# Mutations in a minibinder against an XRE family transcriptional regulator

An exposed β-strand poses two chemical problems for a binder. Its backbone needs hydrogen-bond partners in the proper register, while its side chains, here a mixture of hydrophobic and charged groups, need compatible neighbors. The target, an XRE family transcriptional regulator from Actinomycetes, presented such a strand beside a helical surface. All structures and binding outcomes described here came from computation, not measurement.

Target sequence: MVTEQNSPHERWVPGAGRDNEEVRAGREEARLAFELGTAVRKRRLALGLTQEELARRAGLTQPALSRLESGGPTPTIGVLDRLAHALGAKLKVEFTDAA

Starting 90-residue minibinder: SAAGFSLTMTVRLLDDDGEVLASFEGVIVRSFDGFSPESIARVRAAFSSLISFSQKTADEVLSPEQLKQMKERYDRLKEAYREGKREAAQ

The two are predicted to dock like this:
Amino acid sequence: MVTEQNSPHERWVPGAGRDNEEVRAGREEARLAFELGTAVRKRRLALGLTQEELARRAGLTQPALSRLESGGPTPTIGVLDRLAHALGAKLKVEFTDAA
Amino acid sequence: SAAGFSLTMTVRLLDDDGEVLASFEGVIVRSFDGFSPESIARVRAAFSSLISFSQKTADEVLSPEQLKQMKERYDRLKEAYREGKREAAQ
């Protein structure tokens, strides 16, 4: 339904900040997105929330949350902030020059 | 660099006690292939603004206003890059 240009998600390039060869196409991006999704799922379950309930709190559809938890596209900062509040957590975001 | 930029984005979810519930880090790499000098300058200005703001808030849980400013600066960087990319494709 939503293209990557119009989604609440953005693509993050995976990497450890060493050089451009450690930046990889989709497999590493999918792995990092999976790690985020797993963390969200773990916290949701610890709070005893269903996906529908967390989605409602975060202003997401239940299918969008399901995709996020299963390693879908990384959410935008705004979505991350709403998720953090819905999970009873605080969001810390940092940007550093990776060069 | 003249060839592009690389940006690390680190995201943490913290509980009320400041303990890390989740942590995620990604690198955003973008090329300036075909960009005009003016487009590169705009992207670099937005990049510098974002990095400088992030450095000033590095040891803090962001207030709602600080998070809004972080988001706005990141959005400006993304838009500056998209505009340069569109111009380069002409």

In the starting model, the binder's first strand paired with target residues K90 through A98. Its second strand lay against the target helix bearing L32, L36 and R43, and its two helices helped to surround target F95. Each trial mutated the working design, the best variant found up to that point, and was compared with it. Mutations always refer to binder residues.

## The paired strand and the connecting loop

Trial 1 combined L14Y with G26W and left predicted binding unchanged. In the first strand, tyrosine kept the leucine's backbone hydrogen bond to target K90 and its packing against K92. In the second, tryptophan reached target L32, L36 and T74, where glycine had made no lasting contact. The added packing brought no net benefit, and the starting sequence remained the working design.

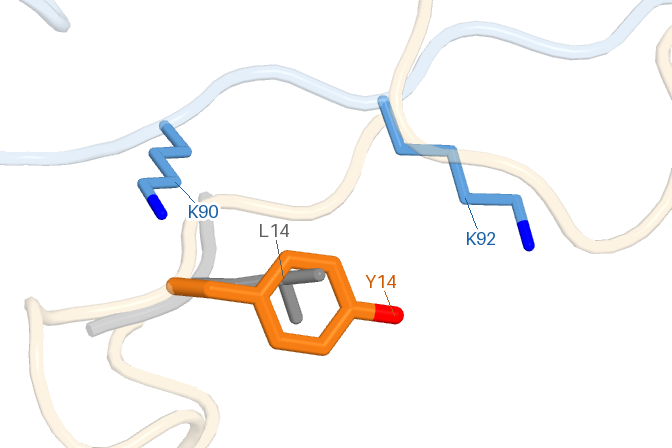
L14Y beside target K90 and K92, with the old side chain in gray, the new one in orange and target residues in blue. The close-ups each come from a single predicted structure, whose polar contacts are dashed; the description keeps to bonds found in a majority of the models.

Trial 2, E60R, ranked about the same and was not kept. Glutamate and arginine at this loop position both only grazed target K92, which may explain why reversing the charge near a lysine mattered so little.

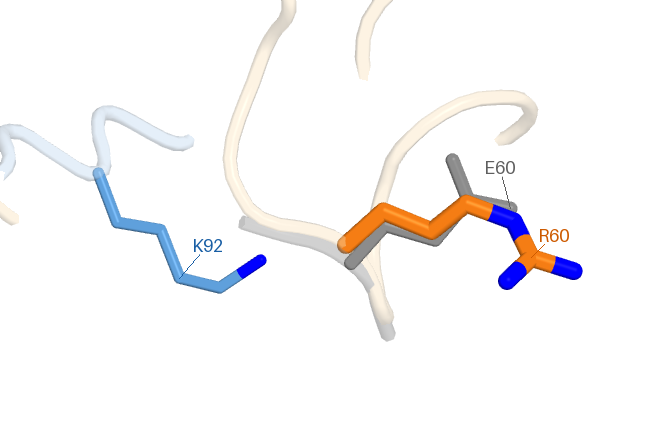
E60R with target K92.

With T10N in trial 3, computed binding again held level, and threonine stayed. Both residues made a backbone hydrogen bond with target E94. Such a bond uses main-chain atoms, so a different side chain can preserve it.

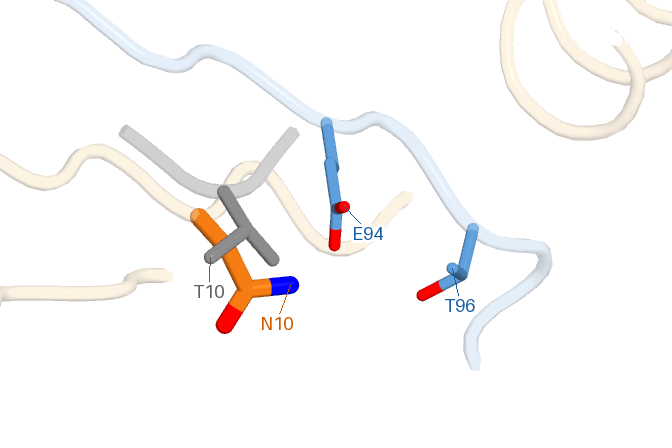
T10N with target E94 and T96.

Trial 4 introduced S6A and L62P, which together were predicted to improve binding. Alanine retained the serine's backbone bond and packing with target A98. In the loop, leucine had only brushed target V93, whereas proline packed against K92, and the backbone of binder E60 gained a hydrogen bond to that lysine. Proline restricts backbone motion and may have settled the loop against K92, although neither mutation was tested alone. Both entered the working design.

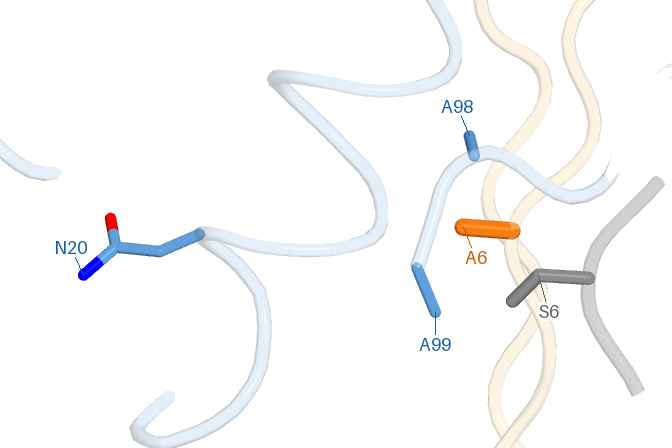
S6A with target N20, A98 and A99.

## The end of the strand and the F95 region

The A6S, T8V and V29S variant of trial 5 performed on a par with the working design in silico and was set aside. Serine 6 kept the backbone bond to target A98 but lost the packing, while valine 8 picked up packing on A98 and preserved its own backbone bond to T96. Position 29 gave up faint contacts with target E21 and A25. Restoring serine without a net penalty hinted that proline had mattered more in trial 4.

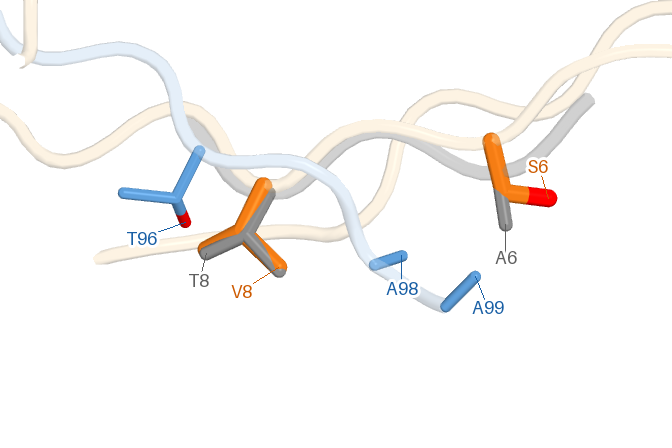
T8V and A6S with target T96, A98 and A99.

In trial 6, A6E and L13A made no appreciable difference to predicted binding and were dropped. Glutamate maintained the backbone bond to target A98 without packing on it. Shortening residue 13 removed its contact with target A84, leaving light touches on A89 and K90, and binder F24 lost contact with target L32. These packing contacts appeared dispensable while the strands stayed paired.

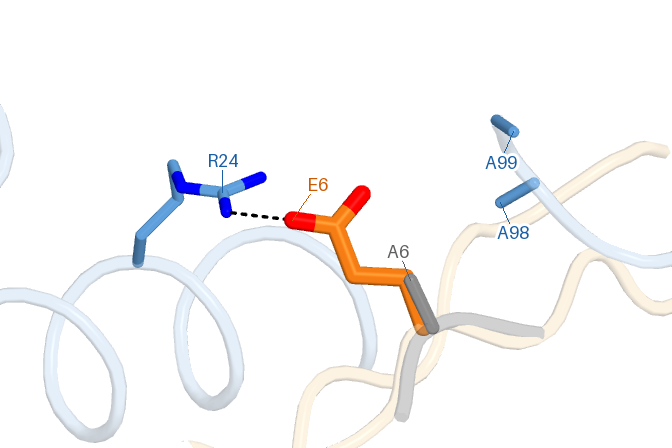
A6E with target R24, A98 and A99.

Trial 7 paired A6Y with S54F, and computed binding went down sharply. Tyrosine still packed on target A98 but lacked the backbone bond. Serine 54, in the first helix, had packed on target F95 and hydrogen-bonded to its backbone. Phenylalanine, which has no hydroxyl, instead lay across V93, E94 and F95. The binder shifted, losing the salt bridge from its R30 to target E29, the bond from its E60 to target K92 and the packing of its F24 on target E35. A large ring probably fitted poorly where a small polar group had met the target backbone, but tyrosine may have shared the blame. The pair was rejected.

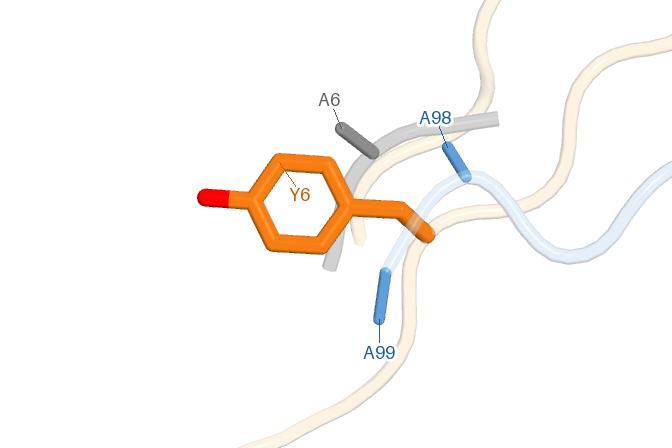
A6Y with target A98 and A99.

I51L, tested alone in trial 8, neither raised nor lowered the ranking. Leucine preserved this helix position's packing on target F95 and T96 and extended it to D97. Either isomer seemed adequate, and isoleucine remained in the working design.

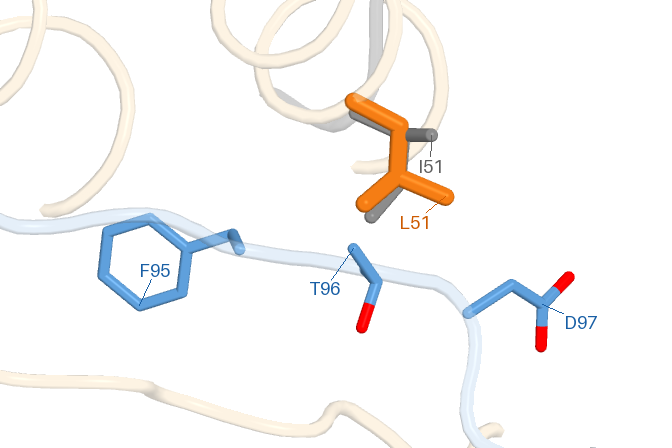
I51L with target F95, T96 and D97.

## The second strand and the target's helical face

Trial 9 made the single mutation A22E, and predicted binding was improved. Alanine had scarcely reached target A39, whereas the longer glutamate packed against it. The position also lay near target K42 and R43, so a negative charge plausibly suited the surroundings, although the contact gained at this stage was packing alone. E22 was carried forward.

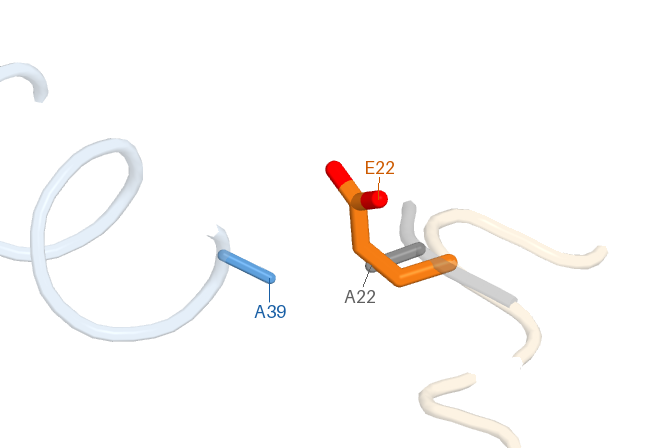
A22E with target A39.

Trial 10 brought together G4S, F24V and I51L, and the variant outperformed the working design in silico. Residue 4 had no persistent target contact as glycine or serine. Phenylalanine 24 had spanned target L32, E35, L36 and A39, while valine touched only E35 and L36. Leucine 51 again reached target D97, and binder F47 lost its contact there. Elsewhere, binder V11 gained packing on target L36 and L80, and binder L21 on target R43.

Removing the ring may have let the binder's sheet sit closer to the target helices. The earlier neutral result for I51L was consistent with this reading, but F24V was never isolated. All three mutations were adopted.

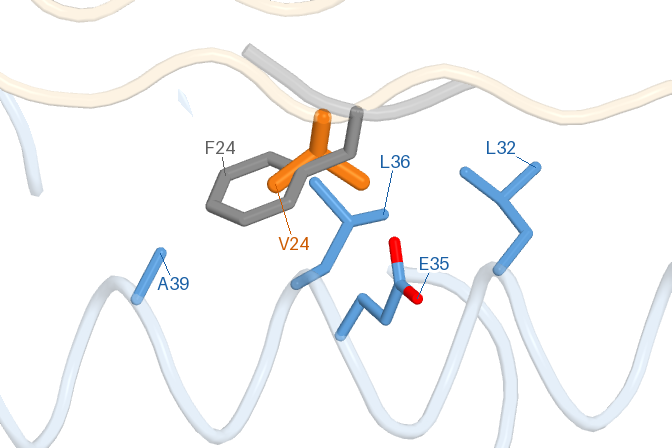
F24V with target L32, E35, L36 and A39.

Predicted binding was unchanged by L21Q in trial 11. Leucine had packed against target R43, and glutamine only skimmed R43 and A89. That packing apparently contributed little, and the working design kept its leucine.

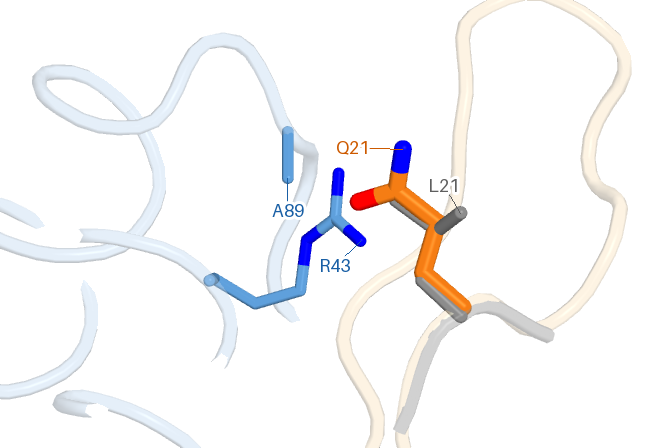
L21Q with target R43 and A89.

## The loop beside K92

Trial 12 tested V61E, which ranked level with the working design and was not retained. Valine had been in marginal contact with target K90, and glutamate found no stable partner despite the nearby lysines. Target K92 gained hydrogen bonds from the binder's T57 backbone and Q66, but lost its bond to the A58 backbone and its packing with L14. These exchanges may have offset one another.

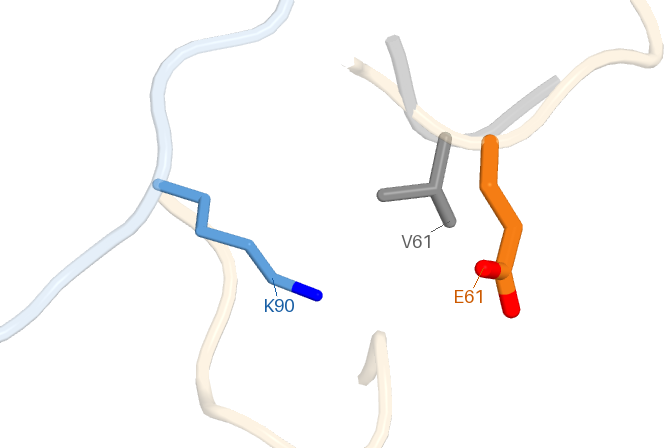
V61E with target K90.

## Hydrophobic packing between strand and helices

Trial 13 combined A6S with M9N and was predicted to impair binding. Residue 6, by now only loosely touching the end of the target chain, changed little. Methionine 9 had packed on target V93 and F95, but the shorter, polar asparagine reached only F95, and binder V11 lost contact with target L80. Because A6S had been tolerated in trial 5, the likelier cause was an amide placed in a hydrophobic site. Neither mutation was kept.

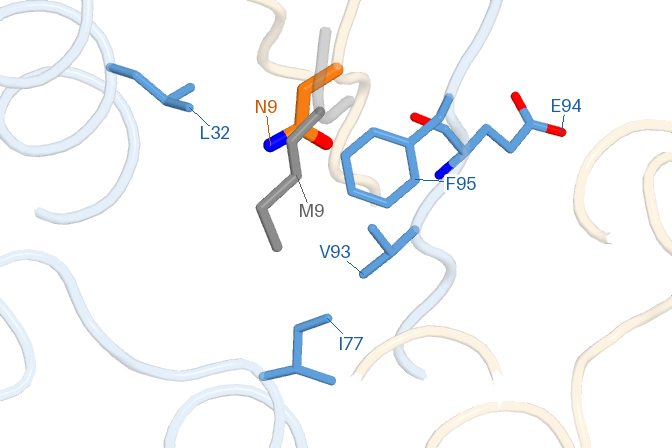
M9N with target L32, I77, V93, E94 and F95.

For L7A and Y74F in trial 14, computed binding stayed much the same, and the working design stood. Alanine gave up the leucine's packing on target F95 and only grazed T96 and A98. In the second helix, phenylalanine matched the tyrosine's contacts with target I77 and F95, suggesting that the hydroxyl was unnecessary. Binder V11 lost target L80, while binder V27 and F47 gained packing on target E28 and D97, respectively.

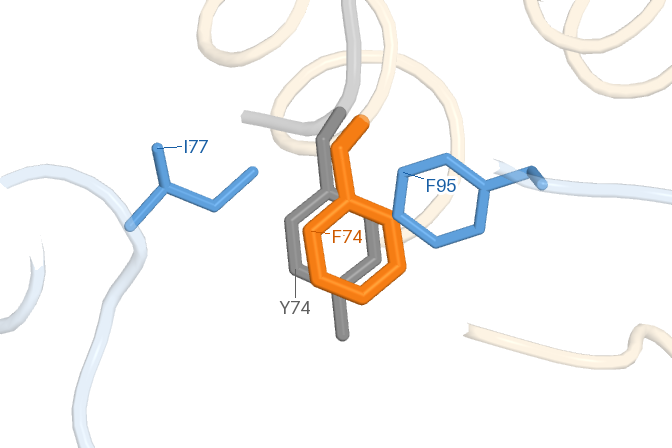
Y74F with target I77 and F95.

Trial 15 introduced V11L, D16Y and L50F, and the variant ranked far worse. Leucine 11 added target V93 to the valine's contacts with L36 and L80, while binder M9 lost V93. Tyrosine 16 reached target G88 and K90 from a loop position that had lacked steady contact, and phenylalanine 50 packed on target F95 as leucine had. Further contacts formed with target A89, L32 and R31, so the contacts alone did not explain the decline. Crowding by the larger side chains was possible, but no single mutation could be held responsible. All were discarded.

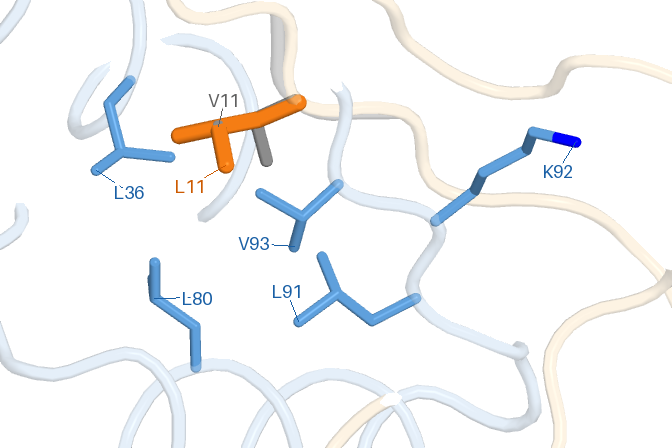
V11L with target L36, L80, L91, K92 and V93.

L13I in trial 16 had no clear effect on predicted binding and was not adopted. Isoleucine packed on target R43 in place of A84, and binder F47 regained target D97. As in trial 6, the A84 contact appeared expendable.

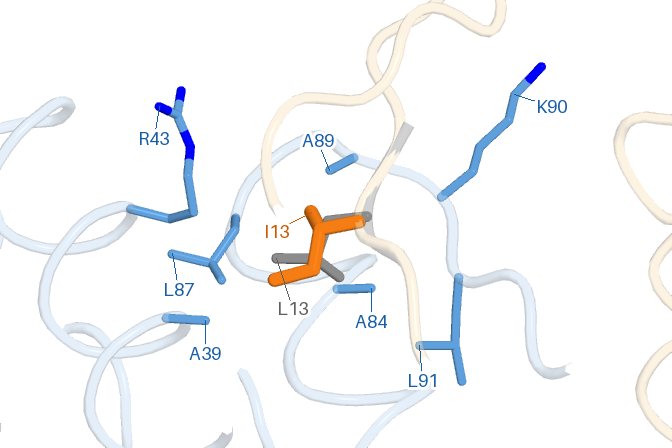
L13I with target A39, R43, A84, L87, A89, K90 and L91.

## The interface as a whole

The best design overall came from trial 10 and carried G4S, S6A, A22E, F24V, I51L and L62P. It ranked far better than the starting design, and its interface was predicted with confidence. In this model, binder E22 packed on target A39, K42 and R43 and formed a salt bridge with K42.

Final sequence: SAASFALTMTVRLLDDDGEVLESVEGVIVRSFDGFSPESIARVRAAFSSLLSFSQKTADEVPSPEQLKQMKERYDRLKEAYREGKREAAQ

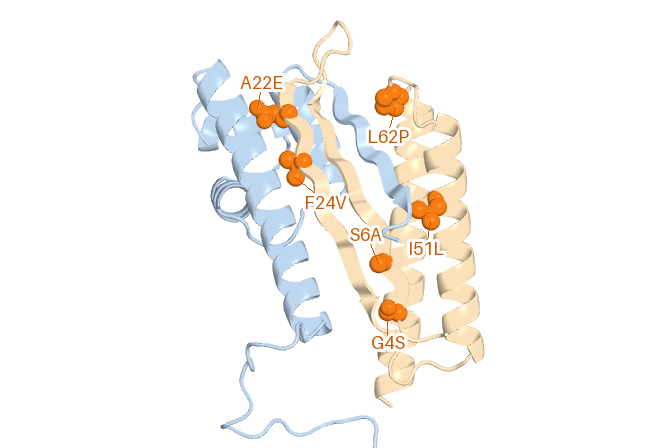
The whole final complex, with the target in pale blue, the binder in pale orange and side chains that differ from the start as orange spheres.

The predictions favored a binder whose positions 8, 10, 12 and 14 paired through the backbone with target T96, E94, K92 and K90, with latitude in the side chains tested. They favored hydrophobic cover for target F95 from binder M9, L50, L51, M70 and an aromatic residue at 74, together with a small hydrogen-bonding serine at 54. Against the target helices, the clearest preference was for glutamate at binder position 22, near target K42 and R43. Valines at binder positions 11 and 24 beside target L36, and proline at 62 beside target K92, also belonged to the favored arrangement, though their separate contributions were unresolved.

The changes to avoid, each inferred from combined mutations, were a short polar residue at binder position 9, aromatic residues at 6 and 54 together, and simultaneous enlargement of 11, 16 and 50. Extra contacts alone did not reliably improve predicted binding.